Student: The target is the cysteine metabolism repressor from Bacillota, possibly a single domain of it.

Target sequence: MKLSTRGRYGLMAMYHLAENYGEGPLSVNYIAEAEDLSVAYLEQLFSRLKTRKLVKSIRGAQGGYVLARPPEEIAIGDVISALEGEMSFSCCSAEDEISCERGEACSAKSILDRIQAQVDSVLDSMTLADMRQ

Starting minibinder: GKYLSGMDVKKFKNFKTFDELYKFVIKANGLNEDDDYEPEDIAFMAFYYILYAKYGYSYVDDEQEELYKKQEGKSKDELLKLVIDFYKEKFA

The predicted pose of the binder on its target:
């Protein structure tokens, strides 16, 4: 399992908003220059984050994006979910259409479920505020 | 950094396959070819550039959300058609 390009750059963009929290919006151009990223690519990332209510857009010449909530209230798991969708270690936990034929008889299911639970626990316990250290 | 460059949106009407669109968007934006970009993200960038070419600085947040929703669950062929149709709608 690894983060896609979308997940990596989305976390980088959210890091910038968290660093600047309380100091007004950050423009997409500022973040694009800071991270050497395409403006168009960042805009599509922000569109996904905005749909999941993790950021808000601010209009105007001094506009840009802000976090929708304080950094300590935004779990890393929320950001990853918005960008990657559900991350799963087993086909049994995936979308319904891709159901595993083994079902409950799968001998690996128990350990994969335990691994999944640990990963989910870590992602839910870490916040954007933890990135500032 | 990598910014909006002089992307010639007229080329969108000439693409026959999604792969051609993919390669064009990647090259025009200086994106890393070794990264694996989702088709929906590529299509979004194409829509964004068509709006930018048509309106300049008039791209608005509401249109972003609508563009994003248009792409959900689409195949590469469907996405290509949507991009081409969008170009023709804006520049017909």
């Amino acid at each position: 399992m690894k983060l896609s390009t979308r997940g990596r750059y989305g976390l980088m963009a959210m890091y910038h908003l968290a660093e600047n929290y309380g100091e007004g919006p950050l423009s997409v151009n500022y973040i694009a220059e800071a991270e050497d990223l395409s403006v168009a690519y960042l805009e599509q990332l922000f569109s996904r984050l905005k749909t999941r209510k993790l950021v808000k857009s601010i209009r105007g010449a001094q506009g840009g994006y802000v976090l929708a909530r304080p950094p300590e209230e935004i779990a890393i798991g929320d950001v990853i979910s918005a960008l990657e969708g559900e991350m799963s270690f087993s086909c049994c936990s995936a979308e319904d259409e891709i159901s595993c034929e083994r079902g409950e008889a799968c001998s690996a299911k128990s350990i994969l479920d335990r691994i999944q639970a640990q990963v989910d626990s870590v992602l839910d316990s870490m916040t954007l505020a933890d990135m500032r250290q | 950094g990598k910014y909006l460059s002089g992307m010639d949106v007229k080329k969108f009407k000439n693409f026959k396959t999604f792969d051609e669109l993919y390669k064009f968007v990647i090259k025009a934006n200086g994106l890393n070819e070794d990264d694996d970009y989702e088709p929906e993200d590529i299509a979004f960038m194409a829509f964004y550039y068509i709006l930018y070419a048509k309106y300049g600085y008039s791209y608005v947040d509401d249109e972003q959300e609508e563009l994003y929703k248009k792409q959900e669950g689409k195949s590469k062929d469907e996405l290509l058609k949507l991009v081409i149709d969008f170009y023709k709608e804006k520049f017909a």

Tutor: Every structure and binding verdict here comes from computation, not experiment.

Student: Take the binder with aspartate in place of Glu38, tryptophan in place of Phe44, isoleucine in place of Glu65 and leucine in place of Lys74. Glu38 rests on target Arg6, and Phe44 on target Glu43, Gln44 and Ser47. Does binding rise?

Tutor: No, it is predicted to fall, so the starting design remains the incumbent. No reliable complex emerges. Tryptophan may be too bulky here, but the edits cannot be separated.

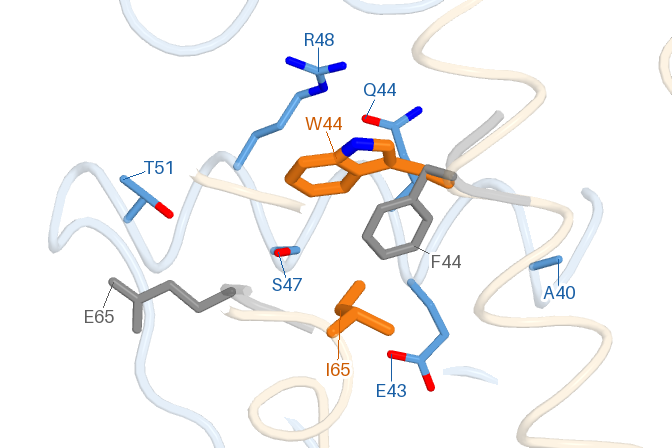
Tryptophan in place of Phe44 and isoleucine in place of Glu65 near target Glu43, Gln44 and Ser47, with old side chains gray, new ones orange and target residues blue. In every panel, a dashed line is a polar contact in that particular model; a bond that most other predictions lack is treated as absent in the text.

Student: How would glutamate in place of Asp35 and alanine in place of Ser58 fare? Asp35, in a loop, touches target Thr5 and pairs with Arg8.

Tutor: Likely on par with the incumbent, which stays. Glu35 keeps the salt bridge and adds a hydrogen bond to target Thr5, suggesting that either acid fits.

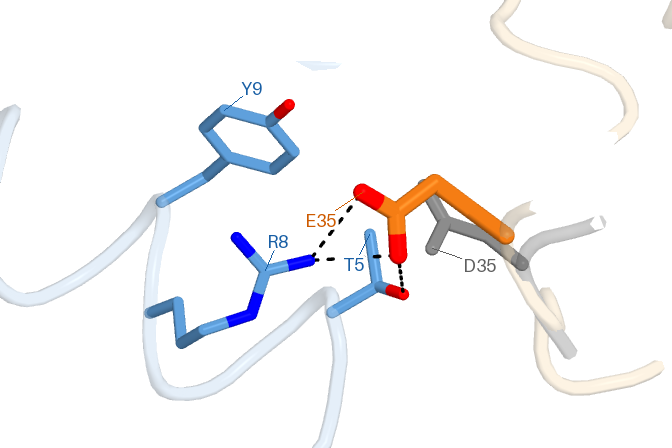
Glutamate in place of Asp35, with target Thr5, Arg8 and Tyr9.

Student: What do arginine in place of Gly1, tyrosine in place of Asp41 and leucine in place of Tyr68 do? Asp41 bridges target Arg6 and Arg48; Tyr68 hydrogen-bonds to that Arg48 and touches Thr51.

Tutor: They weaken predicted binding and are dropped. The binder's placement becomes uncertain, plausibly because tyrosine cannot balance two arginines as an acid does.

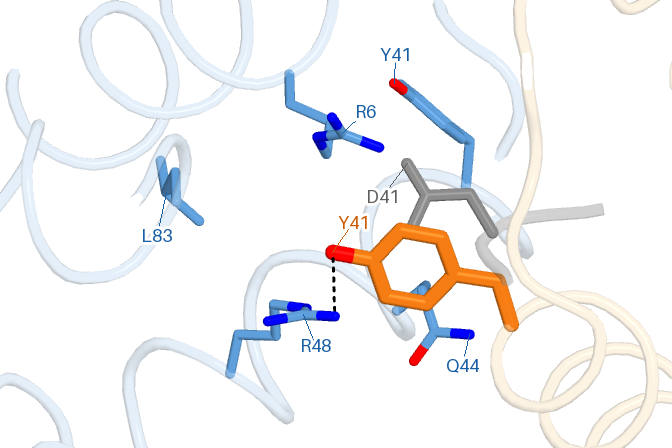
Tyrosine in place of Asp41, with target Arg6, Gln44 and Arg48.

Student: Would arginine in place of Lys2, glutamate in place of Asp41 and leucine in place of Glu65 be a step backward? Unlike Asp41, Lys2 and Glu65 only graze the target.

Tutor: More like standing still, by prediction, so none is kept. Glu41 holds both salt bridges, and Arg2 reaches target Ala32 and Val39. Charge seems to matter more than length at 41.

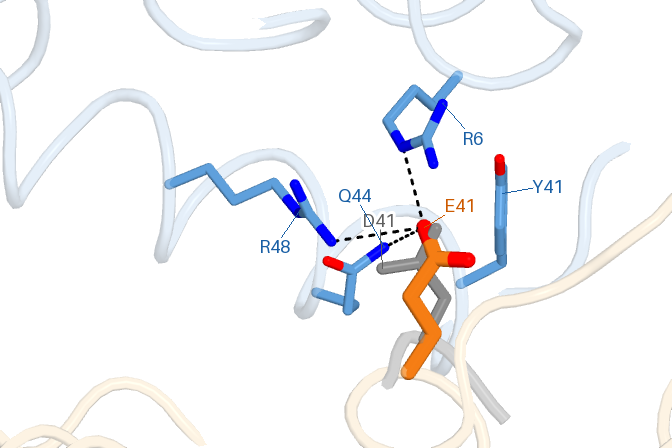
Glutamate in place of Asp41, with target Arg6, Gln44 and Arg48.

Student: Consider glutamate in place of Leu4, methionine in place of Asn29, lysine in place of Gln64 and glutamine in place of Lys81. Leu4 touches target Val39, Asn29 hydrogen-bonds to target Ser38, and Gln64 brushes target Glu43. Stronger or weaker?

Tutor: Neither in the prediction, and the incumbent stands. Lys64 bonds with target Glu43 and Tyr65, but the Val39 contact and Ser38 hydrogen bond disappear. Gains and losses may cancel.

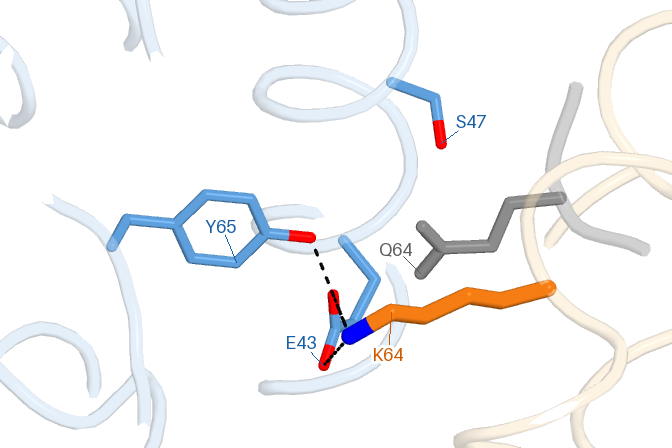
Lysine in place of Gln64, with target Glu43, Ser47 and Tyr65.

Student: With proline in place of Leu4, glutamine in place of Leu31 and arginine in place of Tyr48, would you call the binder stronger or weaker? Tyr48, on its third helix, lies against target Ala40 and Glu43.

Tutor: Weaker, as modelled, so they are discarded. No trustworthy arrangement appears. Arginine might cover Ala40 less well than a ring, though proline could also distort the binder's opening loop.

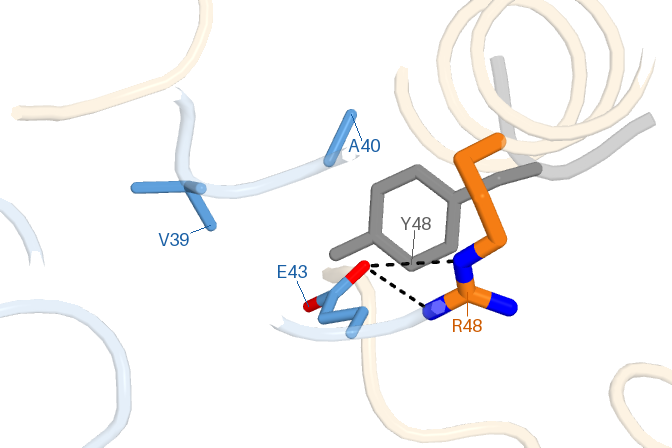
Arginine in place of Tyr48, with target Val39, Ala40 and Glu43.

Student: Does binding rise with phenylalanine in place of both Leu4 and Tyr49? They touch target Val39 and Ala40, respectively.

Tutor: No, it is predicted to stay flat, and neither is kept. Neither ring makes steady contact, so the original contacts look dispensable.

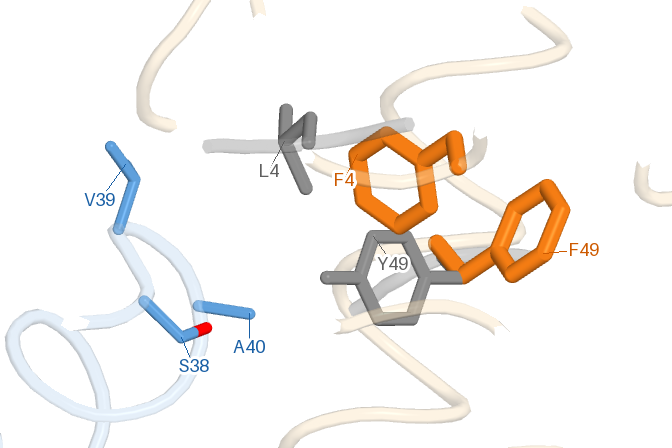
Phenylalanine in place of Tyr49 and Leu4, with target Ser38, Val39 and Ala40.

Student: How would phenylalanine in place of Met7 and isoleucine in place of Tyr68 fare? Met7 has no steady partner, while Tyr68 sits on target Arg48 and Thr51.

Tutor: Likely level with the incumbent, which remains. Ile68 only skims target Ser47, while binder Asp41 gains contacts with target Tyr41 and Gln44. Tyrosine's hydrogen bond appears unnecessary.

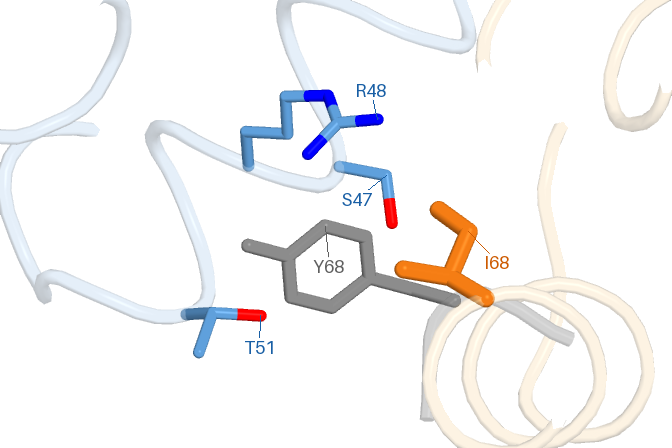
Isoleucine in place of Tyr68, with target Ser47, Arg48 and Thr51.

Student: What do lysine in place of Gln64 and leucine in place of Tyr68 do together? Both sit on the fourth helix, by target Glu43 and Arg48 respectively.

Tutor: They strengthen predicted binding, giving a new incumbent. Lys64 forms a salt bridge with target Glu43, and Leu68 nestles against target Ser47 and Arg48. Binder Asp35 and Asp41 also gain contacts, perhaps because the binder seats better. Each edit appeared earlier without a gain, so context seems to matter.

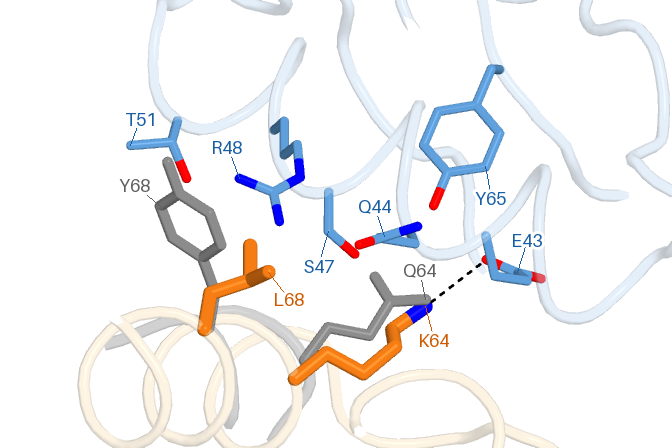
Leucine in place of Tyr68 and lysine in place of Gln64, with target Glu43, Ser47 and Arg48.

Student: Would glutamate in place of both Leu4 and Asp36, with glutamine in place of Glu63, be a step backward? Only Asp36 now has a steady contact, a backbone hydrogen bond to target Thr5.

Tutor: No, a predicted step forward, and all three carry on. Glu36 keeps that bond and Glu4 grazes target Val39. Target Lys50 switches partners from binder Asp61 to Glu65. These contacts do not clearly explain the gain.

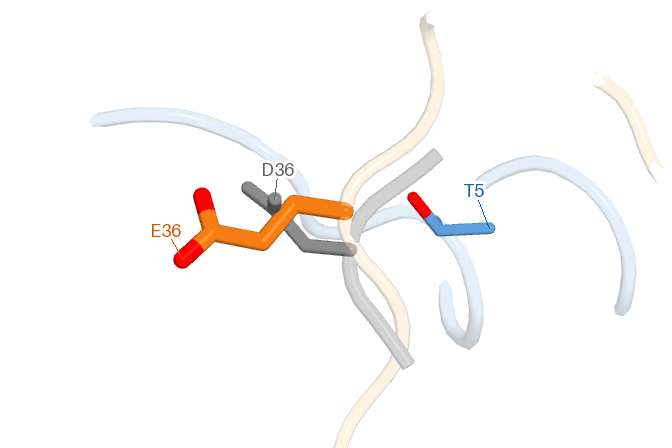
Glutamate in place of Asp36, with target Thr5.

Student: Is a design with isoleucine in place of Tyr37 and valine in place of Tyr48 stronger or weaker? Tyr37 covers target Thr5 and Tyr41; Tyr48 covers target Ala40 and Glu43.

Tutor: Far weaker by prediction, so both are dropped. They touch the same residues, but binder Glu36 and Lys64 lose hydrogen bonds. Smaller, branched side chains probably fill the space less well than rings, though either could be responsible.

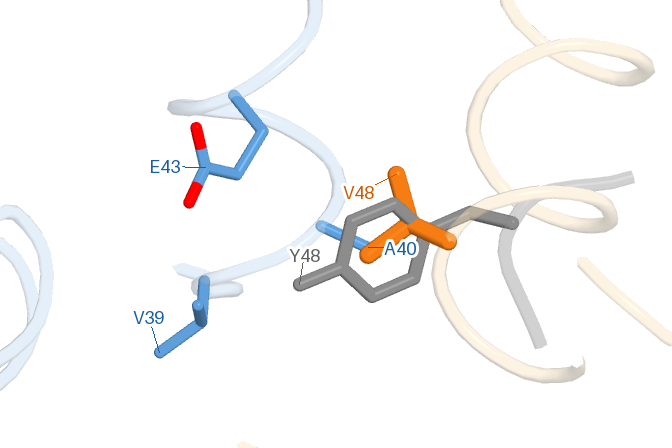
Valine in place of Tyr48, with target Val39, Ala40 and Glu43.

Student: What would you call the result of leucine in place of Asn29 and proline in place of Glu33? Asn29 now just brushes target Ser38, and Glu33 has no steady partner.

Tutor: Comparable in predicted binding, so the incumbent holds. Leu29 settles against target Ser38, apparently to little benefit.

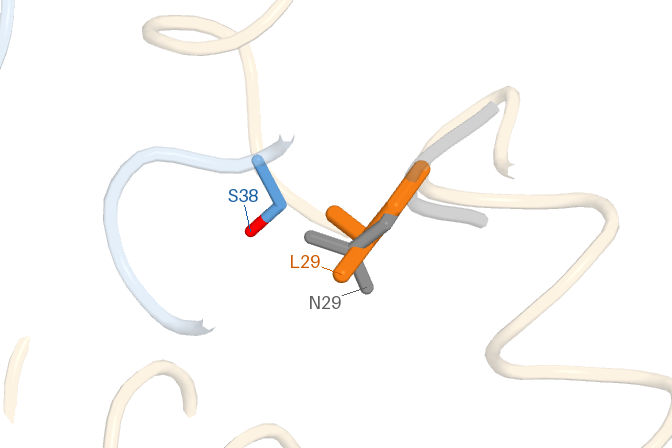
Leucine in place of Asn29, with target Ser38.

Student: Take isoleucine in place of Val25, glutamate in place of Asp35, phenylalanine in place of Tyr37 and isoleucine in place of Glu65. Asp35 engages target Thr5, Arg8 and Tyr9, Tyr37 target Thr5 and Tyr41, and Glu65 target Lys50. Does binding rise?

Tutor: Yes, predicted binding rises, and this becomes the incumbent. Phe37 adds contact with target Tyr9, Glu35 keeps its bonds to target Arg8 and Tyr9, and Ile65 trades the salt bridge for packing on target Ser47. Better aromatic packing may help, but no edit is isolated.

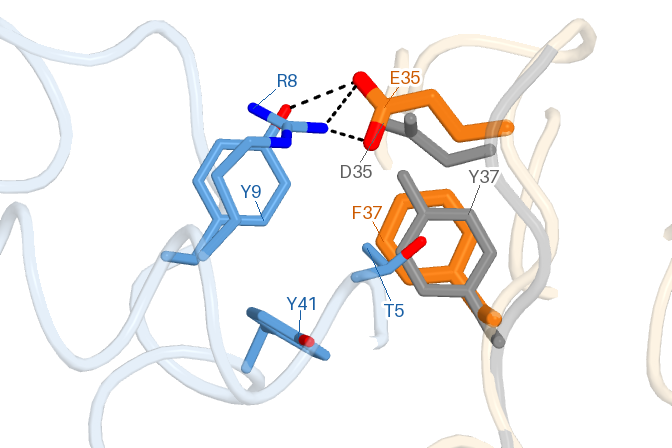
Glutamate in place of Asp35 and phenylalanine in place of Tyr37, with target Thr5, Arg8, Tyr9 and Tyr41.

Student: How would glutamate in place of Phe44 and valine in place of Leu68 fare? Phe44 lies on target Glu43 and Gln44, Leu68 on target Ser47 and Arg48.

Tutor: Likely far worse, and neither survives. No dependable complex is found. Glutamate would put like charge beside target Glu43, and valine may be too short to pack.

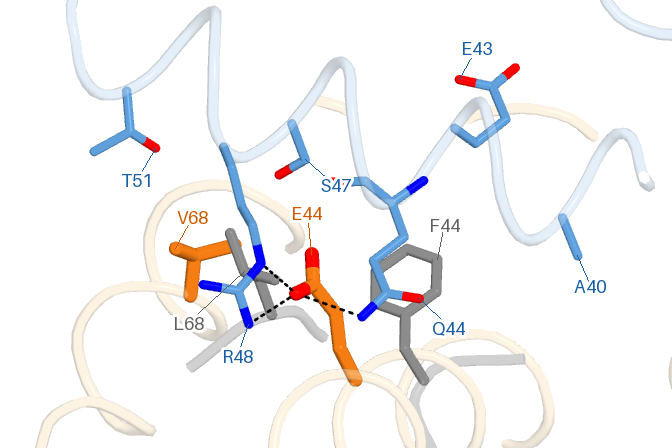
Glutamate in place of Phe44 and valine in place of Leu68, with target Glu43, Gln44, Ser47 and Arg48.

Student: What do tyrosine in place of Leu31 and aspartate in place of Glu35 do? Leu31 skims target Leu37 and Ser38; Glu35 bonds with target Arg8 and Tyr9.

Tutor: They weaken predicted binding and are set aside. Yet Tyr31 hydrogen-bonds to target Ser38, and Asp35 keeps its position's bonds. The contacts do not explain the loss.

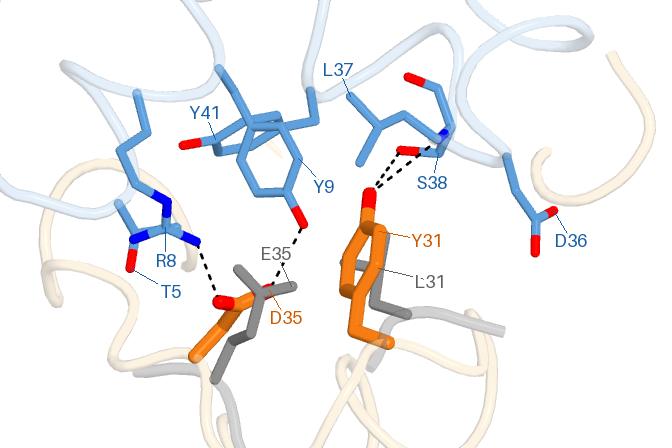
Aspartate in place of Glu35 and tyrosine in place of Leu31, with target Arg8, Tyr9, Leu37 and Ser38.

Student: Consider alanine in place of Glu35, glutamate in place of Asp41, leucine in place of Phe44 and isoleucine in place of Leu68. The old residues hold target Arg8 and Arg6 and line the helix from Glu43 to Arg48. A step backward?

Tutor: Yes, predicted binding worsens greatly, so the incumbent stays. The docking becomes unreliable. Glu41 and Ile68 were tolerated earlier, so suspicion falls on losing the acid at 35 or the ring at 44.

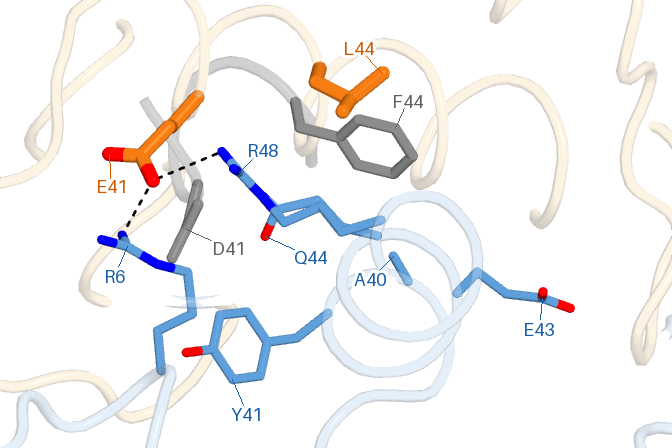
Glutamate in place of Asp41 and leucine in place of Phe44, with target Arg6, Glu43, Gln44 and Arg48.

Student: Is a design with aspartate in place of Glu35 and threonine in place of Gln71 stronger or weaker? Glu35 engages target Arg8 and Tyr9; Gln71 has no steady contact.

Tutor: Stronger by prediction, making it the incumbent. Asp35 keeps those partners and adds target Thr5. The shorter acid may fit more snugly, though Thr71 could help indirectly. This also points to Tyr31 as the earlier liability.

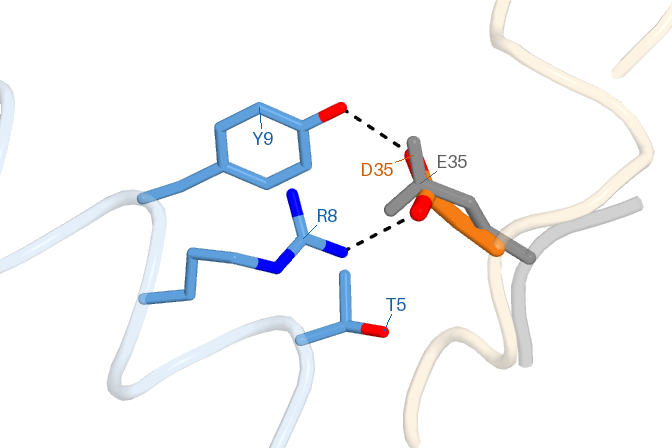
Aspartate in place of Glu35, with target Thr5, Arg8 and Tyr9.

Student: What would you call a binder with lysine in place of both Ala53 and Tyr57, and leucine in place of Lys90? Only Tyr57 grazes the target, at Glu43.

Tutor: Comparable in the prediction, so nothing is kept. None makes steady contact, which probably explains the indifference.

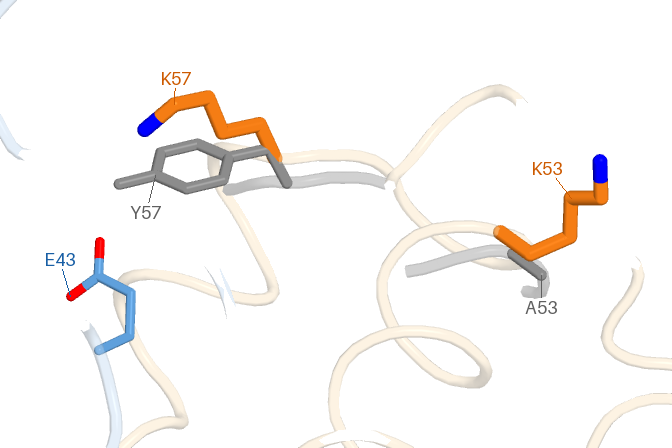
Lysine in place of Tyr57 and Ala53, with target Glu43.

Student: Does binding rise with glutamate in place of Ile65 and glutamine in place of Lys81? Ile65 touches target Ser47; Lys81 has no steady partner.

Tutor: No, predicted binding stays flat and the incumbent remains. Glu65 regains the salt bridge to target Lys50, seemingly a fair exchange for isoleucine's packing.

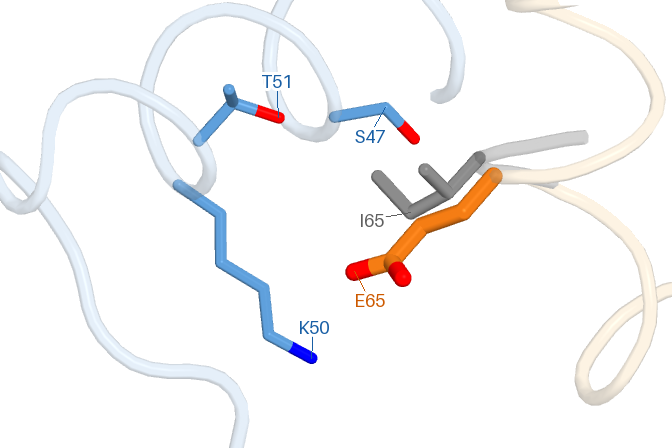
Glutamate in place of Ile65, with target Ser47, Lys50 and Thr51.

Student: Which design is best overall?

Tutor: The one that added Asp35 and Thr71. It also carries Glu4, Ile25, Glu36, Phe37, Gln63, Lys64, Ile65 and Leu68, and is predicted to bind far better than the start, with a confidently modelled interface.

Final sequence: GKYESGMDVKKFKNFKTFDELYKFIIKANGLNEDDEFEPEDIAFMAFYYILYAKYGYSYVDDQKIELLKKTEGKSKDELLKLVIDFYKEKFA

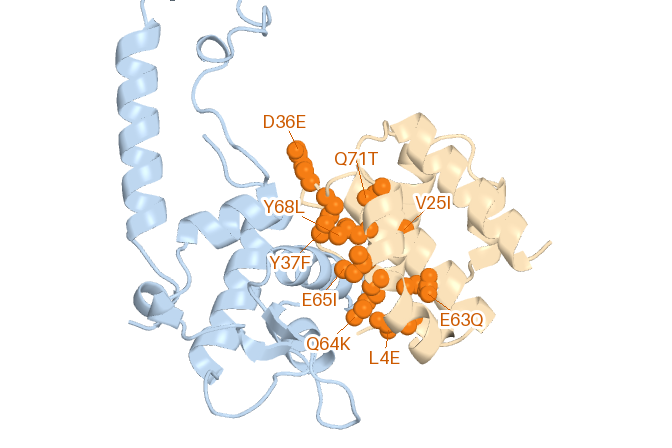
The final complex, with the target pale blue, the binder pale orange and side chains that differ from the start as orange spheres.

Student: What does this target want from a binder?

Tutor: The predictions favor acids facing its arginines: binder Asp35 at Arg8, and Asp41 between Arg6 and Arg48. They favor rings in the middle: binder Phe37 against target Thr5, Tyr9 and Tyr41, with Phe44 and Tyr48 along the target helix bearing Ala40, Glu43 and Gln44. On the binder's fourth helix, they favor Lys64 facing target Glu43 together with Leu68 against target Ser47 and Arg48, while position 65 accepts isoleucine or glutamate.

Although the edits came in groups, the predictions argue against removing either acid, swapping those rings for small or charged side chains, or putting tryptophan at 44 or tyrosine at 31.